The target was a bacterial MarR family transcriptional regulator.

Target sequence: MTNDEIPEDVKRLISDRIDSVAQLEAIVLLHASPEQEWRLETVASRLYVSPRDATELLAILRQRGLLVASGDTEVVYRYGPSSDELARTVDRLVETYKQRLIPITKLIHSKPSRNVQRFADAFIMRRDG

Starting nanobody, numbered sequentially rather than by an antibody scheme: QVQLQESGGGLVQPGGSLRLSCSASGSGSRFGNMGWYRQALGKQRELVANINGTEVTYYIDSVKGRFTISRDNAKNMVYLQMNSLKPEDTAVYFCNAQRYRGVTSGEADEYWGQGTQVTVSS

All structures and effects described here were derived from computational predictions, not from measurement.

Against the target, the Y58F+V103I+G106N variant was predicted to perform worse than the starting design, which remained the template. In the template, CDR2 Tyr58 lay against target Gln99. In CDR3, Val103 hydrogen-bonded through its backbone to target Ser20 and Gln23 and nestled among Ala22, Asp53, Glu56 and Leu57, while the Gly106 backbone bonded to target Asp19 and His109. The variant could not be placed reliably. Larger side chains may have crowded this close-fitting loop, but no single swap could be blamed.

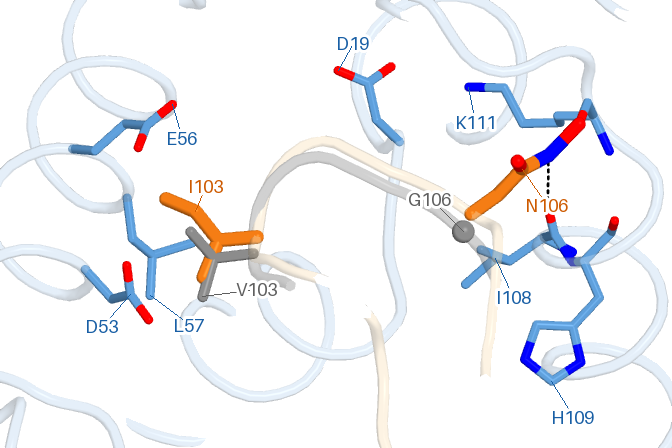
V103I and G106N near target Asp19, Asp53, Glu56 and His109, with old side chains gray, new ones orange and target residues blue. Each close-up shows one of several predicted models, with close polar atoms joined by dashes; the description keeps to bonds found in a majority of the models.

Incorporating G53Y+V56D in CDR2 was expected to reduce affinity. Binder Gly53 had only grazed target Glu25, Arg46 and Tyr48, and Val56 had brushed target Val28 and Lys98. No dependable binding geometry emerged, so the cost of a bulky ring could not be separated from that of a new charge.

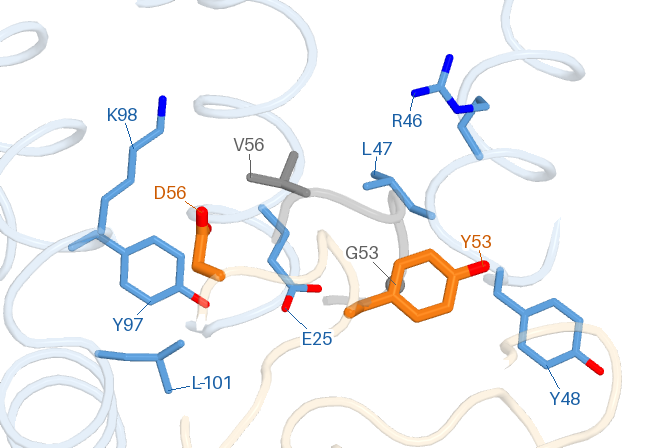
G53Y and V56D with target Glu25, Tyr48, Tyr97 and Lys98.

As for Y100V+S105R in CDR3, the binder ended up with far worse predicted binding. Its Tyr100 had rested on target Val21 and His109, whereas Ser105 scarcely reached target Asp19 and Ser20. The variant's placement was uncertain. Losing the broad aromatic face was a plausible cause, although the long arginine may also have interfered.

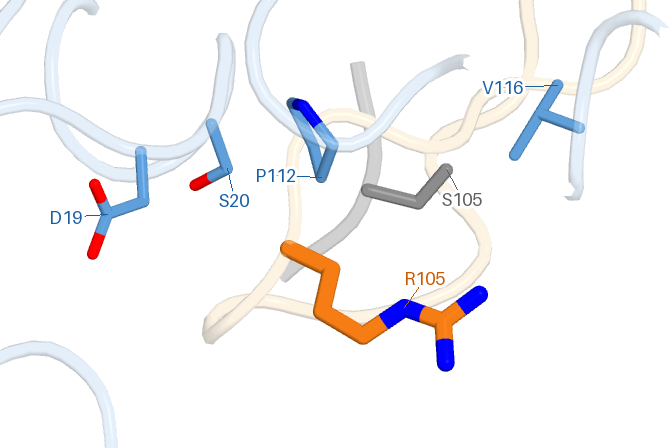
S105R near target Asp19, Ser20, Pro112 and Val116.

With G53V+T54L, computed binding came out far stronger, and this variant became the template. Both CDR2 positions had previously made only glancing contact. Now Val53 packed against target Glu25 and Tyr48, and Leu54 against target Glu25, Val28, Leu29 and Leu47. Binder Asn33 gained a hydrogen bond to target Thr105, Asn52 moved from target Glu25 to Leu101, and framework Asn73 lost its hydrogen bond to target Tyr48. The pair probably succeeded by covering a largely nonpolar helical surface that glycine and threonine had left underused.

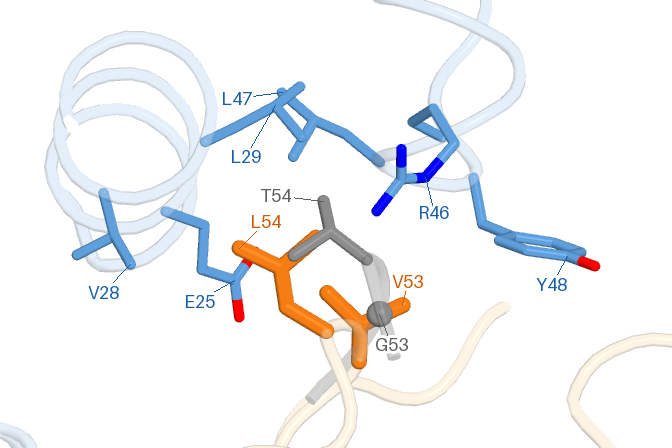
G53V and T54L with target Glu25, Val28, Leu29, Leu47 and Tyr48.

Once G106S was in the sequence, predicted affinity was essentially unchanged, and the swap was not kept. Serine preserved the CDR3 backbone bond to target Asp19, and added packing against target Lys111 and a hydrogen bond to its backbone. Binder Val56 also met target Tyr97. A small side chain seemed to fit here, but the extra contacts brought no net benefit.

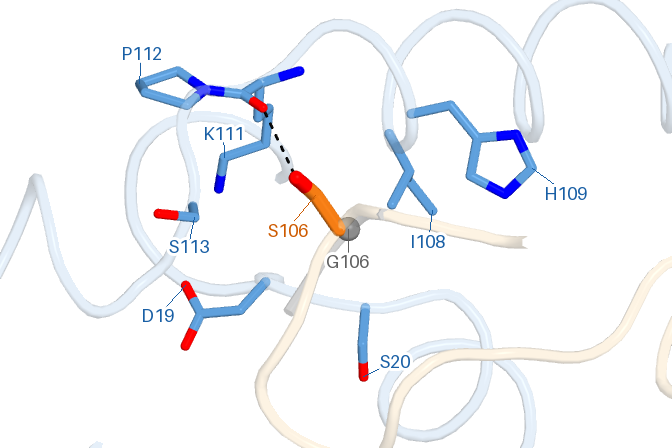
G106S near target Asp19, His109 and Lys111.

The G106D form was predicted to perform worse than the template. Aspartate also kept the backbone bond to target Asp19, while touching target Ser20, Ile108 and His109 and hydrogen-bonding to His109 and the Val21 backbone. However, binder Asn33 lost its bond to target Thr105, and Ala108 left target His109. Those losses, or the cost of partly burying a carboxylate near Asp19, may have outweighed the new bonds.

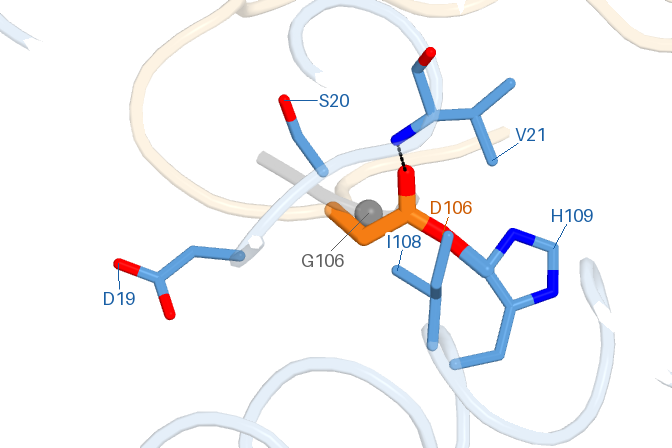
G106D with target Asp19, Ser20, Val21, Ile108 and His109.

Incorporating L54K+T57S+Y58R in CDR2 was expected to reduce affinity sharply. Binder Leu54 had covered the patch around target Val28 and Leu29, Thr57 had skimmed target Lys98, and Tyr58 had leaned on target Gln99. No trustworthy complex was obtained. A charged lysine on the nonpolar patch was a likely liability, though it was not tested alone.

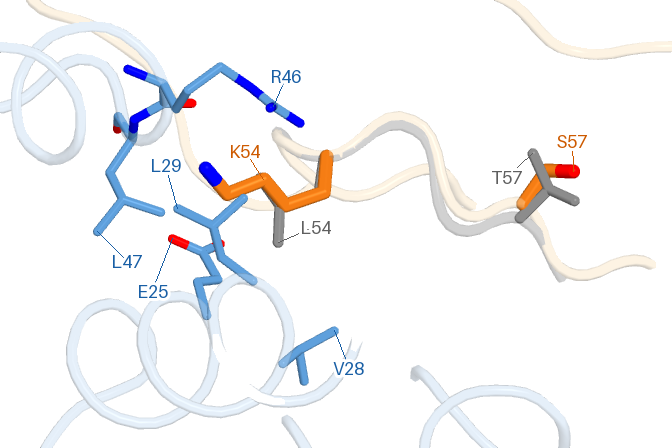
L54K and T57S, overlaid on the earlier pose, near target Glu25, Val28, Leu29 and Leu47.

As for L54M, the binder ended up binding worse in the prediction. Methionine reached target Glu25, Val28, Leu29 and Leu47 just as leucine had, so the contacts did not explain the decline. Branched leucine may simply have fitted more snugly than the flexible methionine.

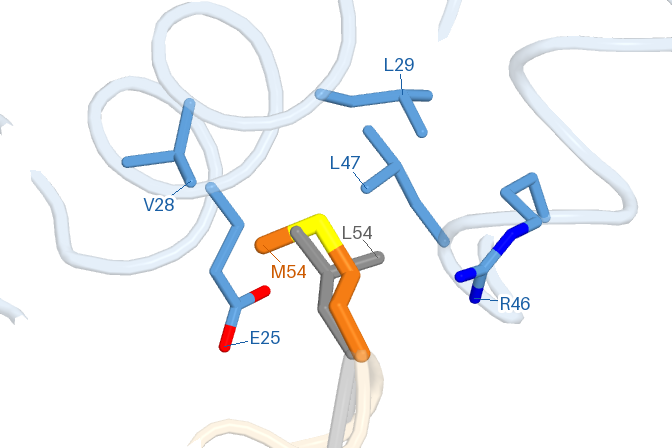
L54M with target Glu25, Val28, Leu29 and Leu47.

With S105T, modelled binding came out about equal to that of the template, which was retained. Threonine, like serine, stayed at the fringe of target Asp19 and Ser20. The added methyl group on CDR3 apparently found nothing to engage and nothing to obstruct.

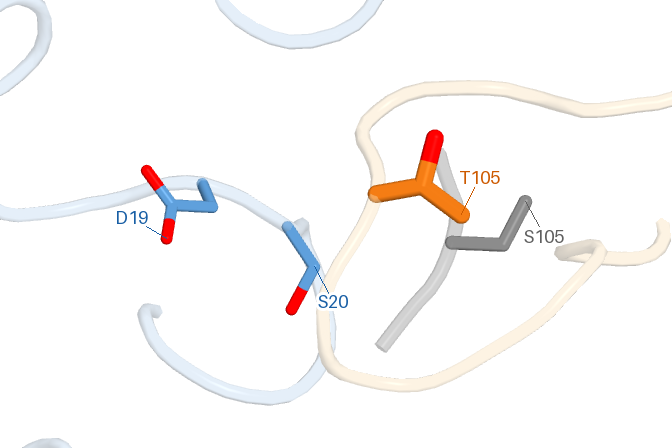
S105T beside target Asp19 and Ser20.

Once L54W+Y58L+S105A was in the sequence, predicted affinity was much lower. The swaps replaced the leucine on the target's Val28 patch, the tyrosine against target Gln99 and the peripheral CDR3 serine. The binding mode was left unresolved. Tryptophan may have been too large for the space leucine occupied, but the accompanying swaps prevented a firm assignment.

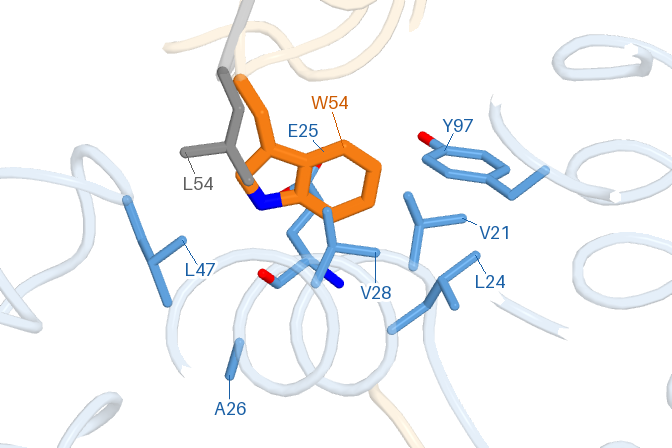
L54W, superimposed on the earlier pose, near target Leu24, Glu25, Val28 and Tyr97.

Against the target, the V53R form was computed to perform worse than the template. Valine had packed against target Glu25 and Tyr48. Arginine formed a salt bridge with Glu25, hydrogen-bonded to the target's Leu47 backbone and contacted Leu47 and Tyr48. Meanwhile, binder Leu54 lost target Leu47, and Ala108 lost target His109. The charge pair evidently did not repay the disturbed packing, perhaps because such pairs must also give up their bound water.

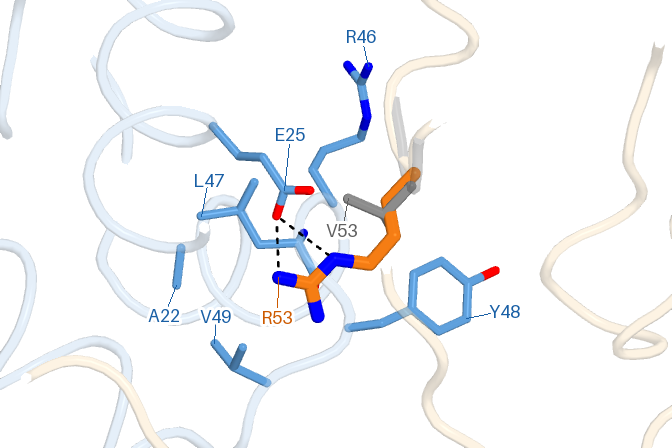
V53R with target Glu25, Leu47 and Tyr48.

Incorporating R30Q+G106L was expected to lower affinity greatly. In CDR1, Arg30 had touched target Tyr48 and Val49, whereas glutamine kept only Tyr48. In CDR3, Leu106 lay against target Asp19 and Ser113 but lacked glycine's backbone bond to Asp19. Binder Val53 also parted from target Glu25. A bulky residue may have pried the loop from its backbone partner, although either swap could have contributed.

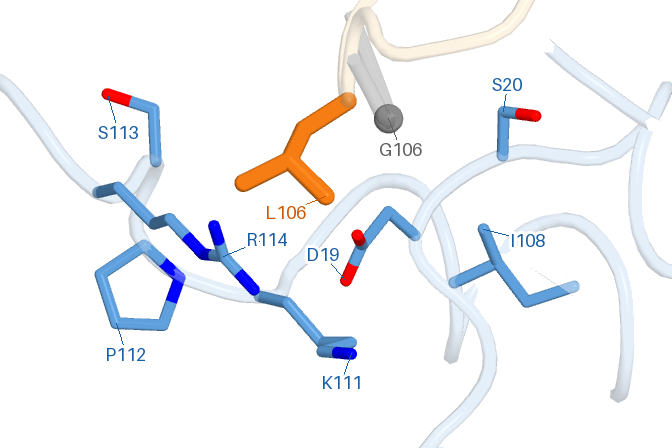
G106L near target Asp19, Ser20 and Ser113.

As for Y100W+T104I in CDR3, predicted binding ended up worse. Tryptophan kept tyrosine's contacts with target Val21 and His109 and extended to Glu25, while isoleucine met target Glu56 as threonine had. The contacts offered no clear explanation, though both swaps put more nonpolar bulk beside acidic groups.

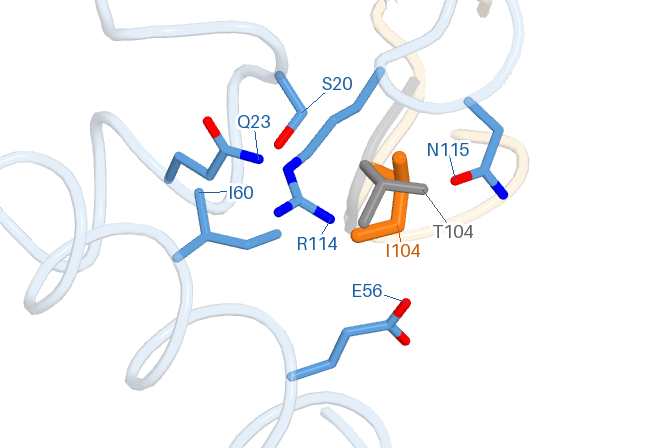
T104I near target Gln23, Glu56 and Ile60.

With N52Y+V103Y, computed binding came out far weaker. CDR2 Asn52 had hydrogen-bonded to target Tyr97 and touched Leu101, and CDR3 Val103 had sat among target Ala22, Asp53, Glu56 and Leu57. The variant found no convincing docking arrangement. Either site might have lacked room for an aromatic ring.

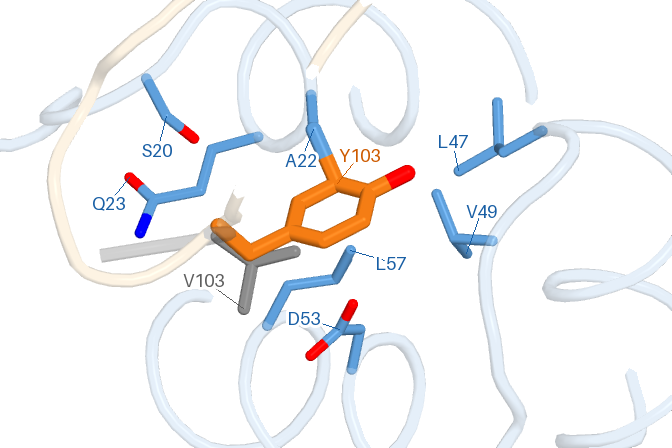
V103Y among target Ala22, Gln23, Asp53 and Leu57.

Once N52D was in the sequence, predicted affinity was higher, and this variant became the template. Aspartate retained the hydrogen bond to target Tyr97 and the contact with Leu101, and added packing against Tyr97. Binder Tyr58 also reached target Arg100. With almost the same shape as asparagine, the carboxylate may have been a better acceptor for the tyrosine hydroxyl.

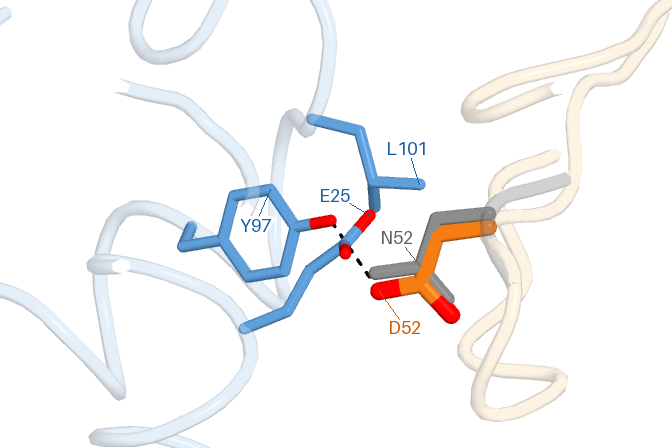
N52D with target Glu25, Tyr97 and Leu101.

The S29Y+T104P form was predicted to perform far worse than the template. CDR1 Ser29 had made no stable contact, and tyrosine reached target Ile124, but CDR3 Pro104 lost threonine's contact with target Glu56. The binder shifted. Its Gln98 gained target Thr105 and His109, and Tyr100 exchanged His109 for a bond to the target's Leu47 backbone. Val103 lost its backbone bond to target Ser20, and Tyr58 left target Arg100. Proline may have distorted CDR3, or the new tyrosine may have drawn the binder out of position.

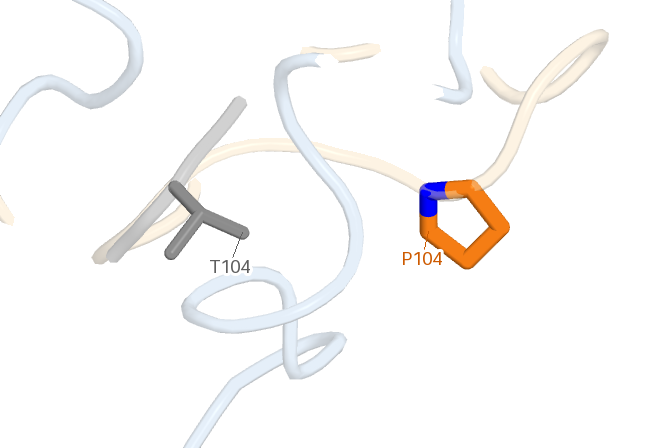
T104P, with the old binder laid onto the new pose and no target residue close enough to be drawn.

Incorporating N33L+V56L+Y58E was expected to boost affinity, and all three swaps entered the template. In CDR1, Leu33 traded asparagine's hydrogen bond to target Thr105 for packing along target Leu101, Ile102 and Thr105. In CDR2, Leu56 kept valine's contacts with target Tyr97 and Lys98 but not Leu101. Where tyrosine had touched target Gln99 and Arg100, Glu58 lay against Arg100 and Leu101 and hydrogen-bonded to the Leu101 backbone. Binder Asn50, Val53 and Leu54 lost contact with target Leu101, Tyr48 and Leu47, respectively. Nonpolar coverage of the helix and an acid near its basic residues were both plausible sources of the gain.

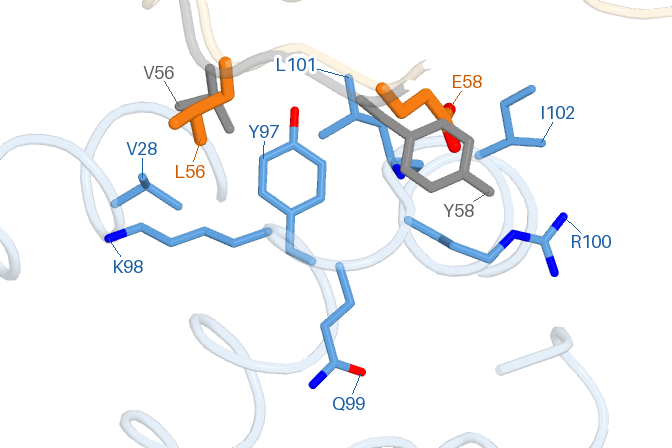
V56L and Y58E with target Tyr97, Lys98, Arg100 and Leu101.

As for L33N+D52N+E58Y, which restored three original residues while keeping Leu56, predicted binding ended up worse. Asn33 recovered its bond to target Thr105 but gave up leucine's packing. Asn52 still bonded to target Tyr97 but packed against Leu101 instead of Tyr97. Tyr58 lost glutamate's hydrogen bond and only skimmed target Gln99 and Leu101. The result supported Leu33, Asp52 and Glu58 as a group, without apportioning credit.

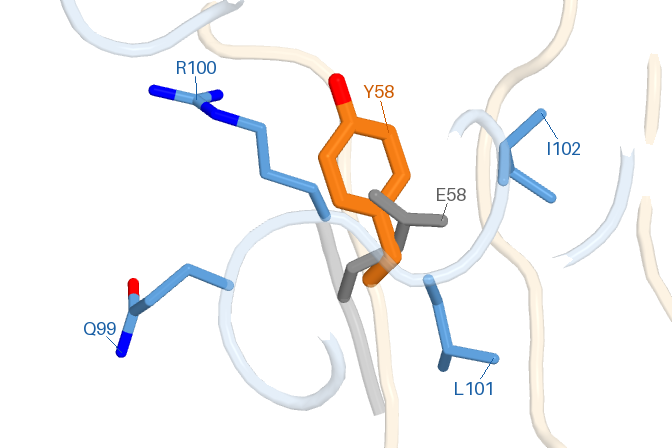
E58Y near target Gln99, Arg100, Leu101 and Ile102.

The best design therefore carried N33L+N52D+G53V+T54L+V56L+Y58E. It was predicted to bind far better than the starting nanobody, with a confidently modelled interface.

Final sequence: QVQLQESGGGLVQPGGSLRLSCSASGSGSRFGLMGWYRQALGKQRELVANIDVLELTEYIDSVKGRFTISRDNAKNMVYLQMNSLKPEDTAVYFCNAQRYRGVTSGEADEYWGQGTQVTVSS

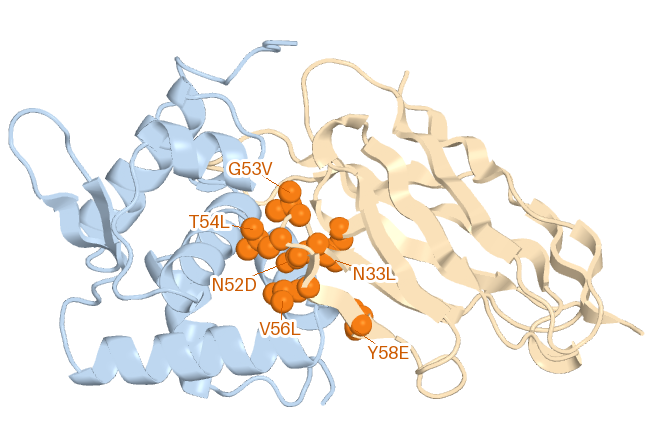
The whole final complex, with the target pale blue, the binder pale orange and side chains that differ from the start shown as orange spheres.

Overall, the predictions favored moderately sized aliphatic side chains on the target's helices: binder Val53 against target Glu25, Leu54 on target Val28 and Leu29, Leu33 along target Leu101 and Ile102, and Leu56 beside target Tyr97 and Lys98. They also favored acidic residues at binder position 52, bonded to target Tyr97, and at position 58, near target Arg100. Of these swaps, only N52D was shown to help on its own.

CDR3 fared best as it began, with Tyr100 on target Val21 and His109, compact Val103 and Thr104 near target Glu56, and small residues at 105 and 106. This preserved its backbone bonds to target Asp19, Ser20 and Gln23. The predictions disfavored arginine at binder position 53, methionine at 54 and aspartate at 106. Less conclusively, because they came with other swaps, they disfavored aromatic rings at 52 to 54 and 103, lysine at 54, proline at 104 and leucine at 106. An added hydrogen bond or salt bridge brought no predicted benefit by itself when existing packing was lost along the way.